# Tuning an antibody against an anti-sigma factor antagonist

Our target is an anti-sigma factor antagonist from Nocardioidaceae, possibly a single domain of the protein. The site we are looking at brings together an N-terminal strand and its turn, a loop running into a neighbouring strand, and the ends of nearby helices.

Here is the target: MSLPHISRSEHGDTIVLRPVGEFDLSNLDLLRSTFLEAATPETSRIVIDLSGTTFVDSMAIGTMLGVARRANGWGGWVRLVGPRPNVRRVLHLTGLDKVFAMYDTVDQAVMHVQT

And here is our starting binder, an antibody Fv: VH: QVQLQQSDAELVKPGASVKISCKASGYRFTSYRMHWVKQKPEQGLEWIGYINTDDGSTKYNEKFKGKATLTADKSSSTAYMQLNSLTSEDSAVYFCKMSGLGYWGQGTTLTVSS VL: DIVMTQSQKFMSTSLGNRVSVTCKASQNVEKFVAWFQQKPGQSPKTLIYSNNRRVSGVPDRFTGSGSGTDFTLTINNVQSEDLAEYFCQQLRDKVRTFGGGTKLEIK

Structure prediction before any mutation:
């Protein structure tokens, strides 16, 4: 069993963050530091790949909103990829499915292309 | 290898419009924003704005709203800047610049003469 | 707008020396500063972004440092091809602004 972690990669001037596992108060500092560090004026286009995320709480959701506000301030965006059904339900209950564009793949999110 | 090739120098009369092109090659055009910068002698560099080449959305320096219009054509990997209602204050060298990697076009000199 | 000030308009040095080009922001810009080199008759070239991150292909002798309001581009072991004007830029605000430039001469 591996510990929750977040991988980071680049696709052009887009940063891709892939949180894997469960994210709640016990590891919120990891989530905050990683997500805030990724958002810069030059790299304000952020993809959060949720395909490996098994659980998020309201604090993790709040962090995603904070990063989105920061990115939008520099003319970027935050886009989501592959939320599993339970995570998608949390996004719906919090209204964030109306805030974030969601995509099936990272390439689709980067190119802003939905099928 | 990355290249940003801008259109040739322009000599135009006051009141006219001009459209400067910036053709990108050597990378995926839609993966990077494109910035535009004005350079006048003795006044240095001014940031005009950028365009998101994937969706066409733009951000402008307020000073250049109404003066500059940024567009992009994904199929030709070309960004454009149109300058309207030209005056002598618009005479400058204009650069396109790829975000994030530090590549600049060669510059396009615009001369507005009465 | 955030004003970027390069107080040294001209600098002169000898081959092999170290020089420091300074840039001061009128407000805290965190680490969001870039440095550009412009050789005579050429377009600008980005050297450094995010304060201390070197663009690929830029020699190691160029380093960026500082944070907040005070930033420095250091050129170690100055070479003849370093004859240029150097500009800082802040990217913290939606309106990006440049410093006035510092011209480096090599005697």
């Amino acid at each position: 069993m591996s510990l929750p972690h977040i991988s980071r990669s680049e696709h052009g001037d887009t940063i891709v963050l892939r949180p894997v596992g469960e994210f709640d108060l016990s590891n919120l500092d990891l989530l905050r530091s990683t997500f805030l560090e990724a958002a810069t004026p030059e790299t304000s286009r952020i993809v959060i790949d949720l395909s490996g995320t098994t659980f998020v709480d309201s604090m993790a959701i709040g962090t995603m909103l904070g990063v989105a506000r920061r990115a939008n301030g520099w003319g970027g965006w935050v886009r989501l990829v592959g939320p599993r059904p339970n995570v998608r339900r949390v996004l719906h209950l919090t209204g964030l499915d109306k805030v974030f564009a969601m995509y099936d793949t990272v390439d689709q999110a980067v190119m802003h292309v939905q099928t | 290898q990355v290249q940003l090739q801008q259109s040739d120098a322009e000599l135009v009369k006051p009141g006219a419009s001009v459209k400067i092109s910036c053709k990108a090659s050597g990378y995926r055009f839609t993966s990077y924003r494109m910035h535009w910068v004005k350079q006048k002698p003795e006044q240095g560099l001014e940031w005009i704005g950028y365009i998101n080449t994937d969706d066409g959305s733009t951000k402008y320096n307020e000073k250049f709203k109404g003066k500059a219009t940024l567009t992009a054509d994904k199929s030709s990997s070309t960004a454009y800047m149109q300058l309207n209602s030209l005056t002598s204050e618009d005479s400058a060298v204009y650069f396109c610049k790829m975000s994030g990697l530090g590549y600049w076009g060669q510059g396009t000199t615009l001369t507005v003469s009465s | 707008d955030i004003v970027m000030t390069q107080s040294q308009k001209f600098m002169s040095t000898s081959l092999g020396n170290r020089v420091s080009v300074t840039c001061k922001a009128s407000q805290n810009v965190e680490k969001f500063v870039a440095w550009f080199q412009q050789k005579p008759g050429q377009s600008p070239k980005t050297l450094i972004y995010s304060n201390n991150r070197r663009v690929s292909g830029v020699p190691d002798r160029f380093t960026g440092s500082g944070s907040g309001t005070d930033f420095t581009l250091t050129i170690n072991n100055v070479q003849s091809e370093d004859l240029a004007e150097y500009f800082c830029q802040q990217l913290r605000d939606k309106v990006r602004t440049f410093g006035g430039g510092t011209k480096l001469e090599i005697k």

H: marks heavy-chain residues, L: marks light-chain residues, and unprefixed residues belong to the target. Numbering runs sequentially along each chain, with no antibody scheme. Every structure and binding effect here is computed rather than observed.

Each trial is compared with the working design, our best so far. We begin with an antibody that the model cannot place reliably on the target.

## Trial 1: L:F32V

We shrink L:Phe32, in CDR-L1, to valine, with no known contacts to guide us. Predicted affinity falls. The variant has no reliable placement either, so we cannot say why. The phenylalanine stays.

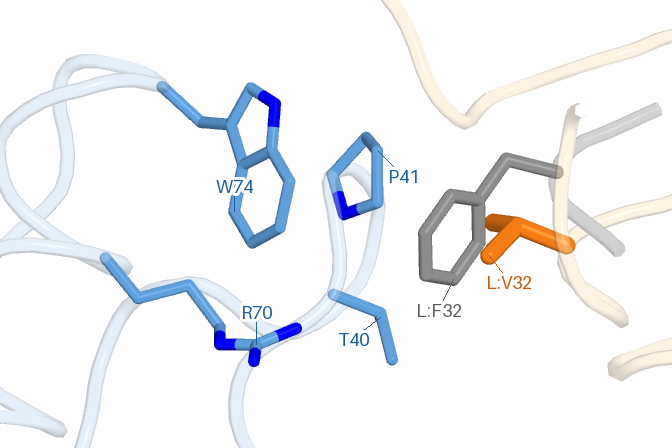
L:F32V with target Thr40, Pro41, Arg70 and Trp74; close-ups show old side chains in gray, new ones in orange and target residues in blue. Here and below, any dashes link polar atoms that lie close in one sampled model; the text goes by what most predictions agree on, which may be fewer bonds.

## Trial 2: H:R28T, H:R33K, H:D55N and L:F32Y

Here CDR-H1 trades its arginines for threonine and lysine, CDR-H2 loses a negative charge, and L:Phe32 gains a hydroxyl. None has an established partner. The combination is expected to hurt, and with the pose still unresolved, we cannot single out a cause. We discard it.

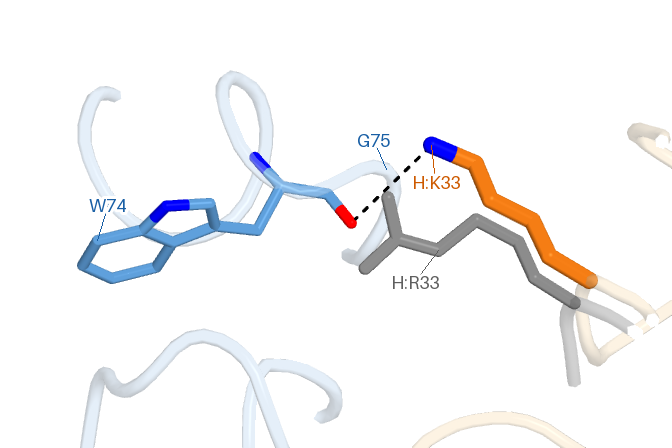
H:R33K with target Trp74 and Gly75, the old binder laid onto the new pose.

## Trial 3: H:D54G

Next we strip the side chain from H:Asp54 in CDR-H2, whose contacts are also unknown. Predicted affinity drops, and no dependable complex emerges to explain it. We keep the aspartate.

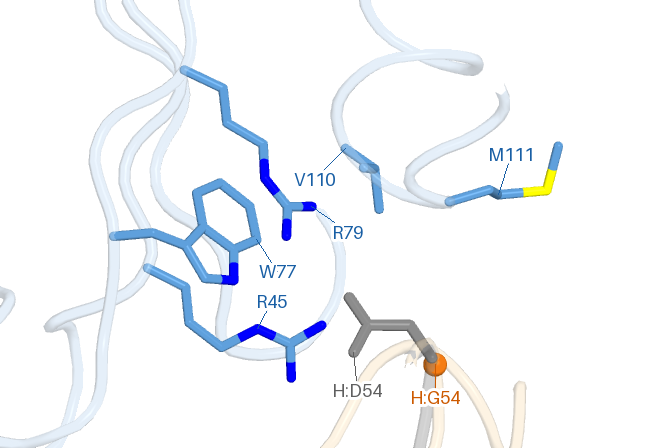
H:D54G with target Arg45, Trp77, Arg79, Val110 and Met111.

## Trial 4: H:S31L, H:Y32L, H:R33I and L:L91F

Now we make a stretch of CDR-H1 aliphatic and put a ring into CDR-L3, again without known partners. These changes are expected to hurt. The extra hydrophobic surface yields no convincing pose, so we stay with the starting sequence.

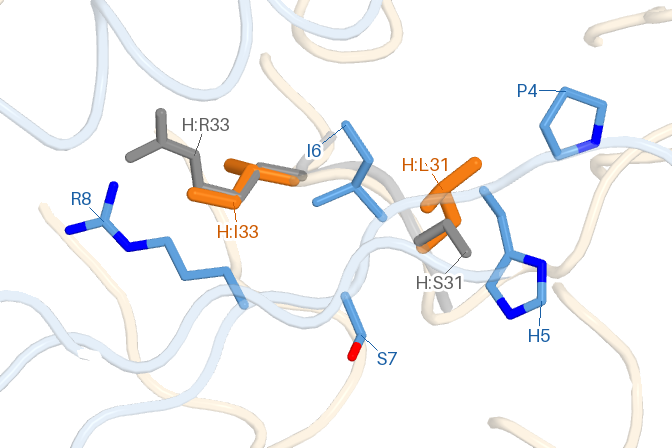
H:R33I and H:S31L with target Pro4, His5, Ile6, Ser7 and Arg8, the old binder laid onto the new pose.

## Trial 5: H:N52Q

H:Asn52, in CDR-H2, has no assigned contact, and we lengthen it by a methylene. Predicted affinity rises. The antibody now has a credible pose, with H:Gln52 hydrogen-bonding to Arg45 on a target strand. The extra reach probably lets the amide meet that arginine. This becomes the working design.

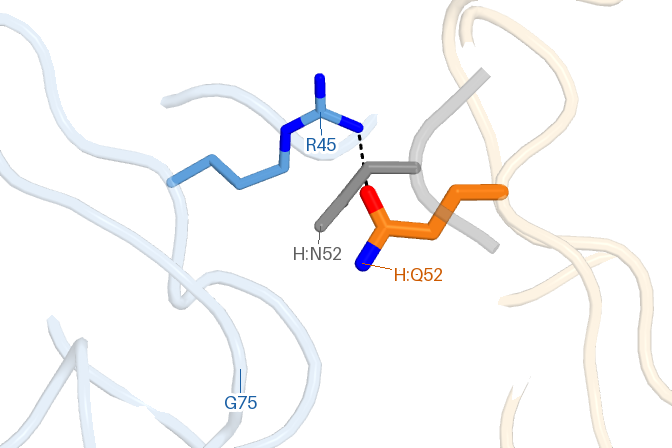
H:N52Q with target Arg45 and Gly75.

## Trial 6: H:Y32S and L:L91N

H:Tyr32 rests against Gly12 and Asp13, while L:Leu91 lies against Pro41 and Glu42. We make both smaller and polar. Predicted affinity falls sharply, and the pose becomes uncertain. Their bulk likely supports these target loops, though we cannot divide the blame. Both originals stay.

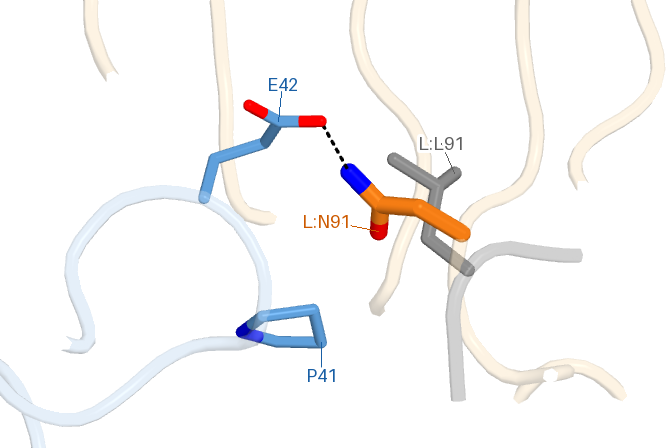
L:L91N with target Pro41 and Glu42.

## Trial 7: L:F32Y

L:Phe32 nestles against Thr40, Pro41 and Trp74. What happens if we add only a hydroxyl? The change is expected to hurt, and we lose the reliable pose. Perhaps the hydroxyl is awkward to accommodate in this particular background. Phenylalanine remains.

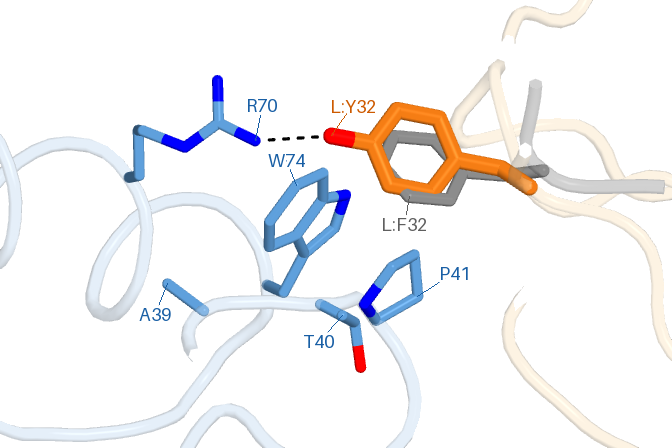
L:F32Y with target Ala39, Thr40, Pro41, Arg70 and Trp74.

## Trial 8: H:R33K, H:S99G, L:E30D and L:R92K

H:Arg33 hydrogen-bonds to Asp13 through its own backbone and also bonds to the backbone of Trp74. H:Ser99, in CDR-H3, hydrogen-bonds to Asp13. L:Glu30 forms a salt bridge with Arg70, and the backbone of L:Arg92 bonds to Trp74. We shorten all four side chains, preserving their charges.

Predicted affinity falls a long way, with no trustworthy pose left. Glycine cannot replace serine's hydroxyl, and aspartate may fall short of Arg70, but neither effect is isolated here. We drop the set.

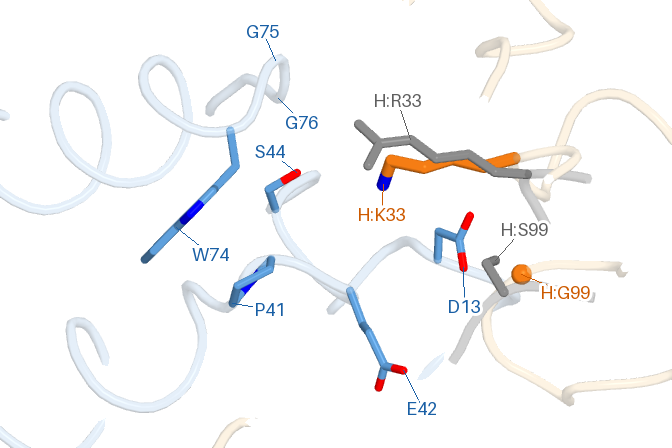
H:R33K and H:S99G with target Asp13, Pro41, Glu42, Ser44, Trp74, Gly75 and Gly76.

## Trial 9: H:R28L

H:Arg28 only grazes Met111, and we replace it with leucine. This is expected to hurt badly, and the model can no longer place the antibody. So faint a contact does not explain so large a loss. We retain the arginine.

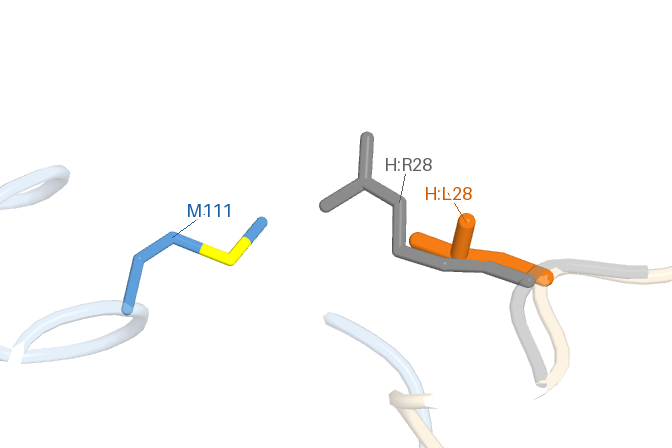
H:R28L with target Met111, the variant laid onto the earlier design's pose.

## Trial 10: H:G100E and L:R96E

The backbone of H:Gly100 hydrogen-bonds to Glu42, and L:Arg96 in CDR-L3 forms a salt bridge with that same residue. Both become glutamate. Predicted affinity plunges, and the pose is no longer credible. Repulsion is the likely reason: we have removed Glu42's positive partner and put acids around it. Neither change is kept.

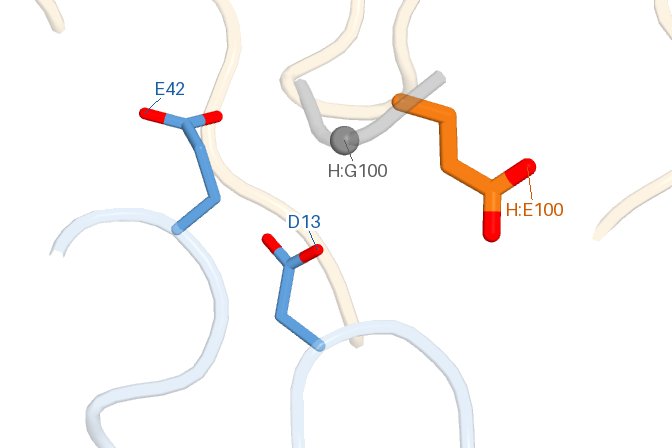
H:G100E with target Asp13 and Glu42, the variant laid onto the earlier design's pose.

## Trial 11: H:S31T and H:D54N

H:Ser31 meets Asp13 backbone to backbone, and H:Asp54 forms a salt bridge with Arg45. We add a methyl to the first and neutralize the second. The pair is expected to hurt severely, leaving no clear pose. Asparagine cannot make that salt bridge, which is a plausible cause, although threonine's branch might also disturb the backbone contact. We keep neither.

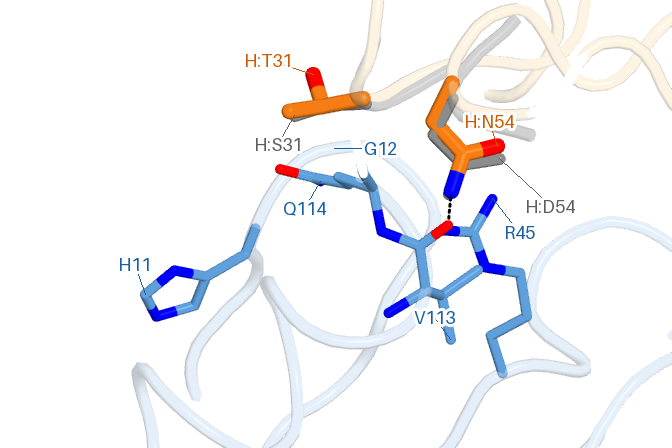
H:S31T and H:D54N with target His11, Gly12, Arg45, Val113 and Gln114.

## Trial 12: H:R28T, H:R33K, L:F32Y and L:R53K

We revisit H:Arg28 beside Met111, H:Arg33 at Asp13 and Trp74, and L:Phe32 against Thr40, Pro41 and Trp74. We also swap L:Arg53, which has no lasting contact in CDR-L2, for lysine. Predicted affinity holds about level.

H:Thr28 and L:Lys53 have no stable partners, and H:Lys33 keeps only the backbone bond to Asp13. L:Tyr32 still lies against Pro41 and Trp74 and hydrogen-bonds to Arg70, while L:Lys31 gains a salt bridge with Glu37. Gains may offset losses, and tyrosine's effect seems to depend on its company. The working design stands.

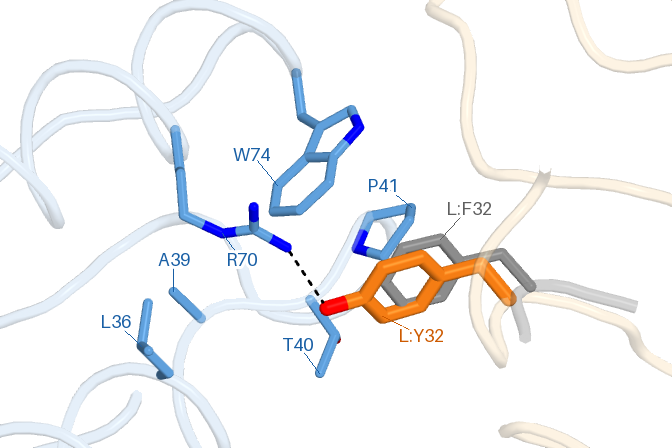
L:F32Y with target Leu36, Ala39, Thr40, Pro41, Arg70 and Trp74.

## Trial 13: H:S99G

This time we change only H:Ser99, the hydrogen-bond partner of Asp13. Predicted affinity falls steeply, and confidence in the pose goes with it. Losing the hydroxyl, perhaps along with loosening CDR-H3, is the likely cause, and could account for trial 8 as well. Serine stays.

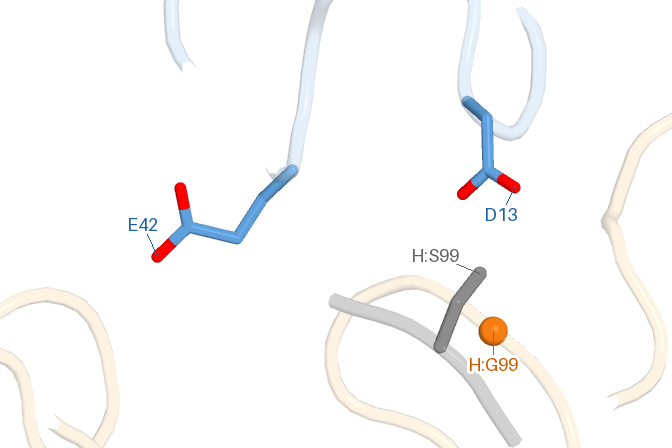
H:S99G with target Asp13 and Glu42.

## Trial 14: H:R33K, H:Q52R, H:G100Y and L:V55A

At present H:Arg33 bonds to Asp13 and Trp74, H:Gln52 to Arg45, and the backbone of H:Gly100 to Glu42. L:Val55 has no persistent contact. We put in lysine, arginine, tyrosine and alanine, respectively. Together, they are expected to help.

H:Lys33 keeps its backbone bond to Asp13, forms salt bridges with Asp13 and Glu42, and bonds to the Glu42 backbone. H:Arg52 hydrogen-bonds to Ser44 and lies against Arg45 despite their like charges; a new salt bridge from H:Asp55 to Arg45 may ease that repulsion. H:Tyr100 hydrogen-bonds to Glu10 and leans on Glu10 and Thr43, while L:Ala55 stays uninvolved.

A positive charge among the acids and a ring offering more surface both make sense, but no single change earns the credit. All four enter the working design.

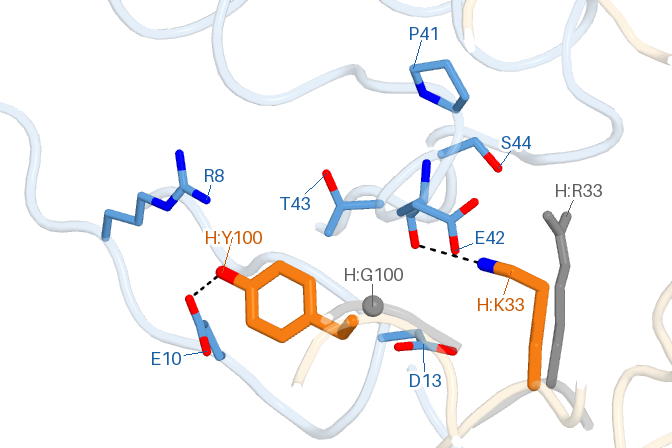
H:R33K and H:G100Y with target Arg8, Glu10, Asp13, Pro41, Glu42, Thr43 and Ser44.

## Trial 15: H:K33R, H:D54Y, L:F32I and L:R96W

H:Lys33 bridges Asp13 and Glu42, H:Asp54 pairs with Arg45, and L:Arg96 pairs with Glu42. L:Phe32 covers Thr40, Pro41 and Trp74. We restore the arginine, turn the next two charges into aromatics, and replace the ring with isoleucine.

Predicted affinity falls heavily, and no reliable pose survives. Tyrosine and tryptophan cannot form the old salt bridges, and isoleucine lacks a flat face, so several losses probably combine. We set these changes aside.

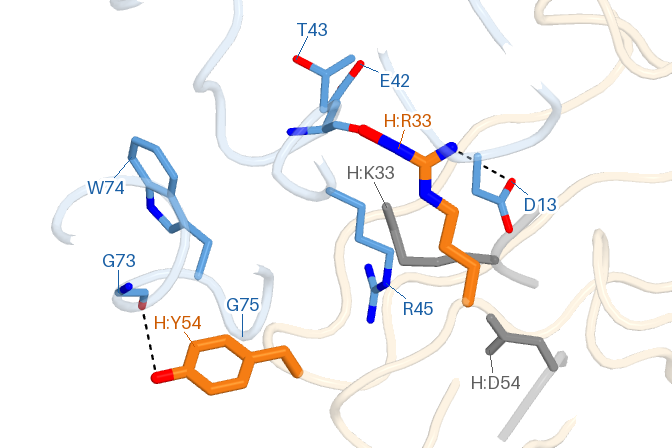
H:K33R and H:D54Y with target Asp13, Glu42, Thr43, Arg45, Gly73, Trp74 and Gly75.

## Trial 16: H:L101K and L:R92G

H:Leu101, in CDR-H3, has no regular partner, and L:Arg92 now just brushes Pro41 and Trp74. We change them to lysine and glycine. Predicted affinity rises.

H:Lys101 forms a salt bridge with Glu10, H:Tyr100 also settles against Asp13, and L:Gly92 merely skims Pro41. The new charge pair is the natural explanation, though it is not tested alone. We keep both changes.

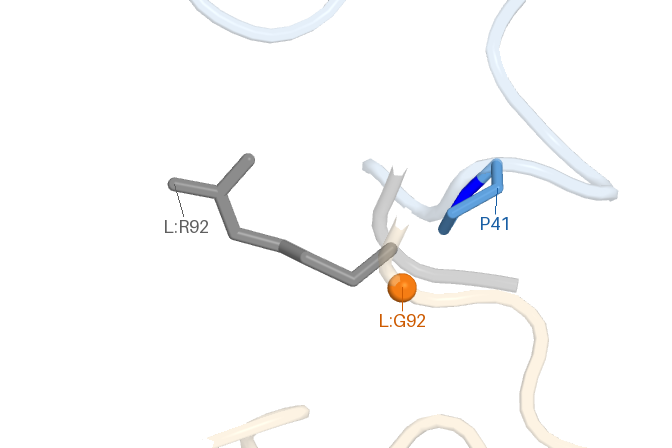
L:R92G with target Pro41.

## What this target wants

The best design comes from trial 16: VH: QVQLQQSDAELVKPGASVKISCKASGYRFTSYKMHWVKQKPEQGLEWIGYIRTDDGSTKYNEKFKGKATLTADKSSSTAYMQLNSLTSEDSAVYFCKMSYKGYWGQGTTLTVSS VL: DIVMTQSQKFMSTSLGNRVSVTCKASQNVEKFVAWFQQKPGQSPKTLIYSNNRRASGVPDRFTGSGSGTDFTLTINNVQSEDLAEYFCQQLGDKVRTFGGGTKLEIK

Relative to the start, it carries H:R33K, H:N52R, H:G100Y, H:L101K, L:V55A and L:R92G. Its predicted binding is far better, although the modelled interface is only moderately certain.

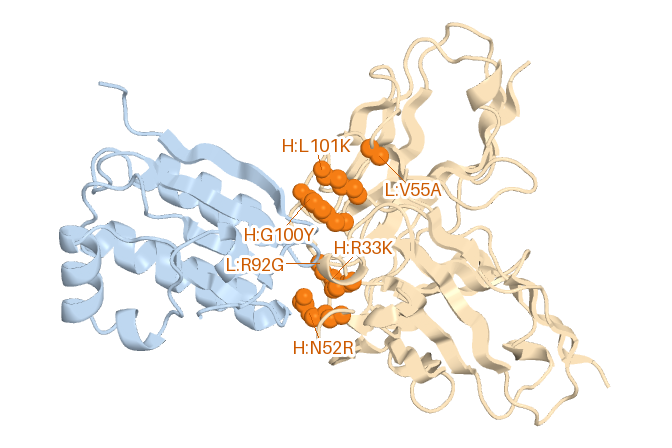
The whole final complex, with the target pale blue, the binder pale orange and side chains that differ from the start as orange spheres.

The predictions favor positive charges and hydrogen-bond donors facing the target's acidic patch. Asp13 takes H:Lys33, the H:Ser99 hydroxyl and backbone bonds from CDR-H1. Glu42 takes L:Arg96 and H:His35, and Glu10 takes H:Lys101 and H:Tyr100, which also bonds to Arg8. Further out, L:Arg53 pairs with Glu37, despite lying near Arg8.

At the basic residues, the predictions favor acids: H:Asp54 and H:Asp55 for Arg45, and L:Glu30 for Arg70. H:52 seems to need a long polar side chain, with arginine reaching Ser44 and the Gly75 backbone. Between the charges, they favor substantial packing: H:Tyr32 over Gly12 and Asp13, L:Leu91 against Glu42, and an aromatic L:32, preferably phenylalanine, against Thr40, Pro41 and Trp74.

They weigh against glycine at H:99 and leucine at H:28, each costly alone. From grouped changes, and so less certainly, they also discourage putting acids beside Glu42, neutralizing H:Asp54, and shrinking the side chains that rest on the target's loops.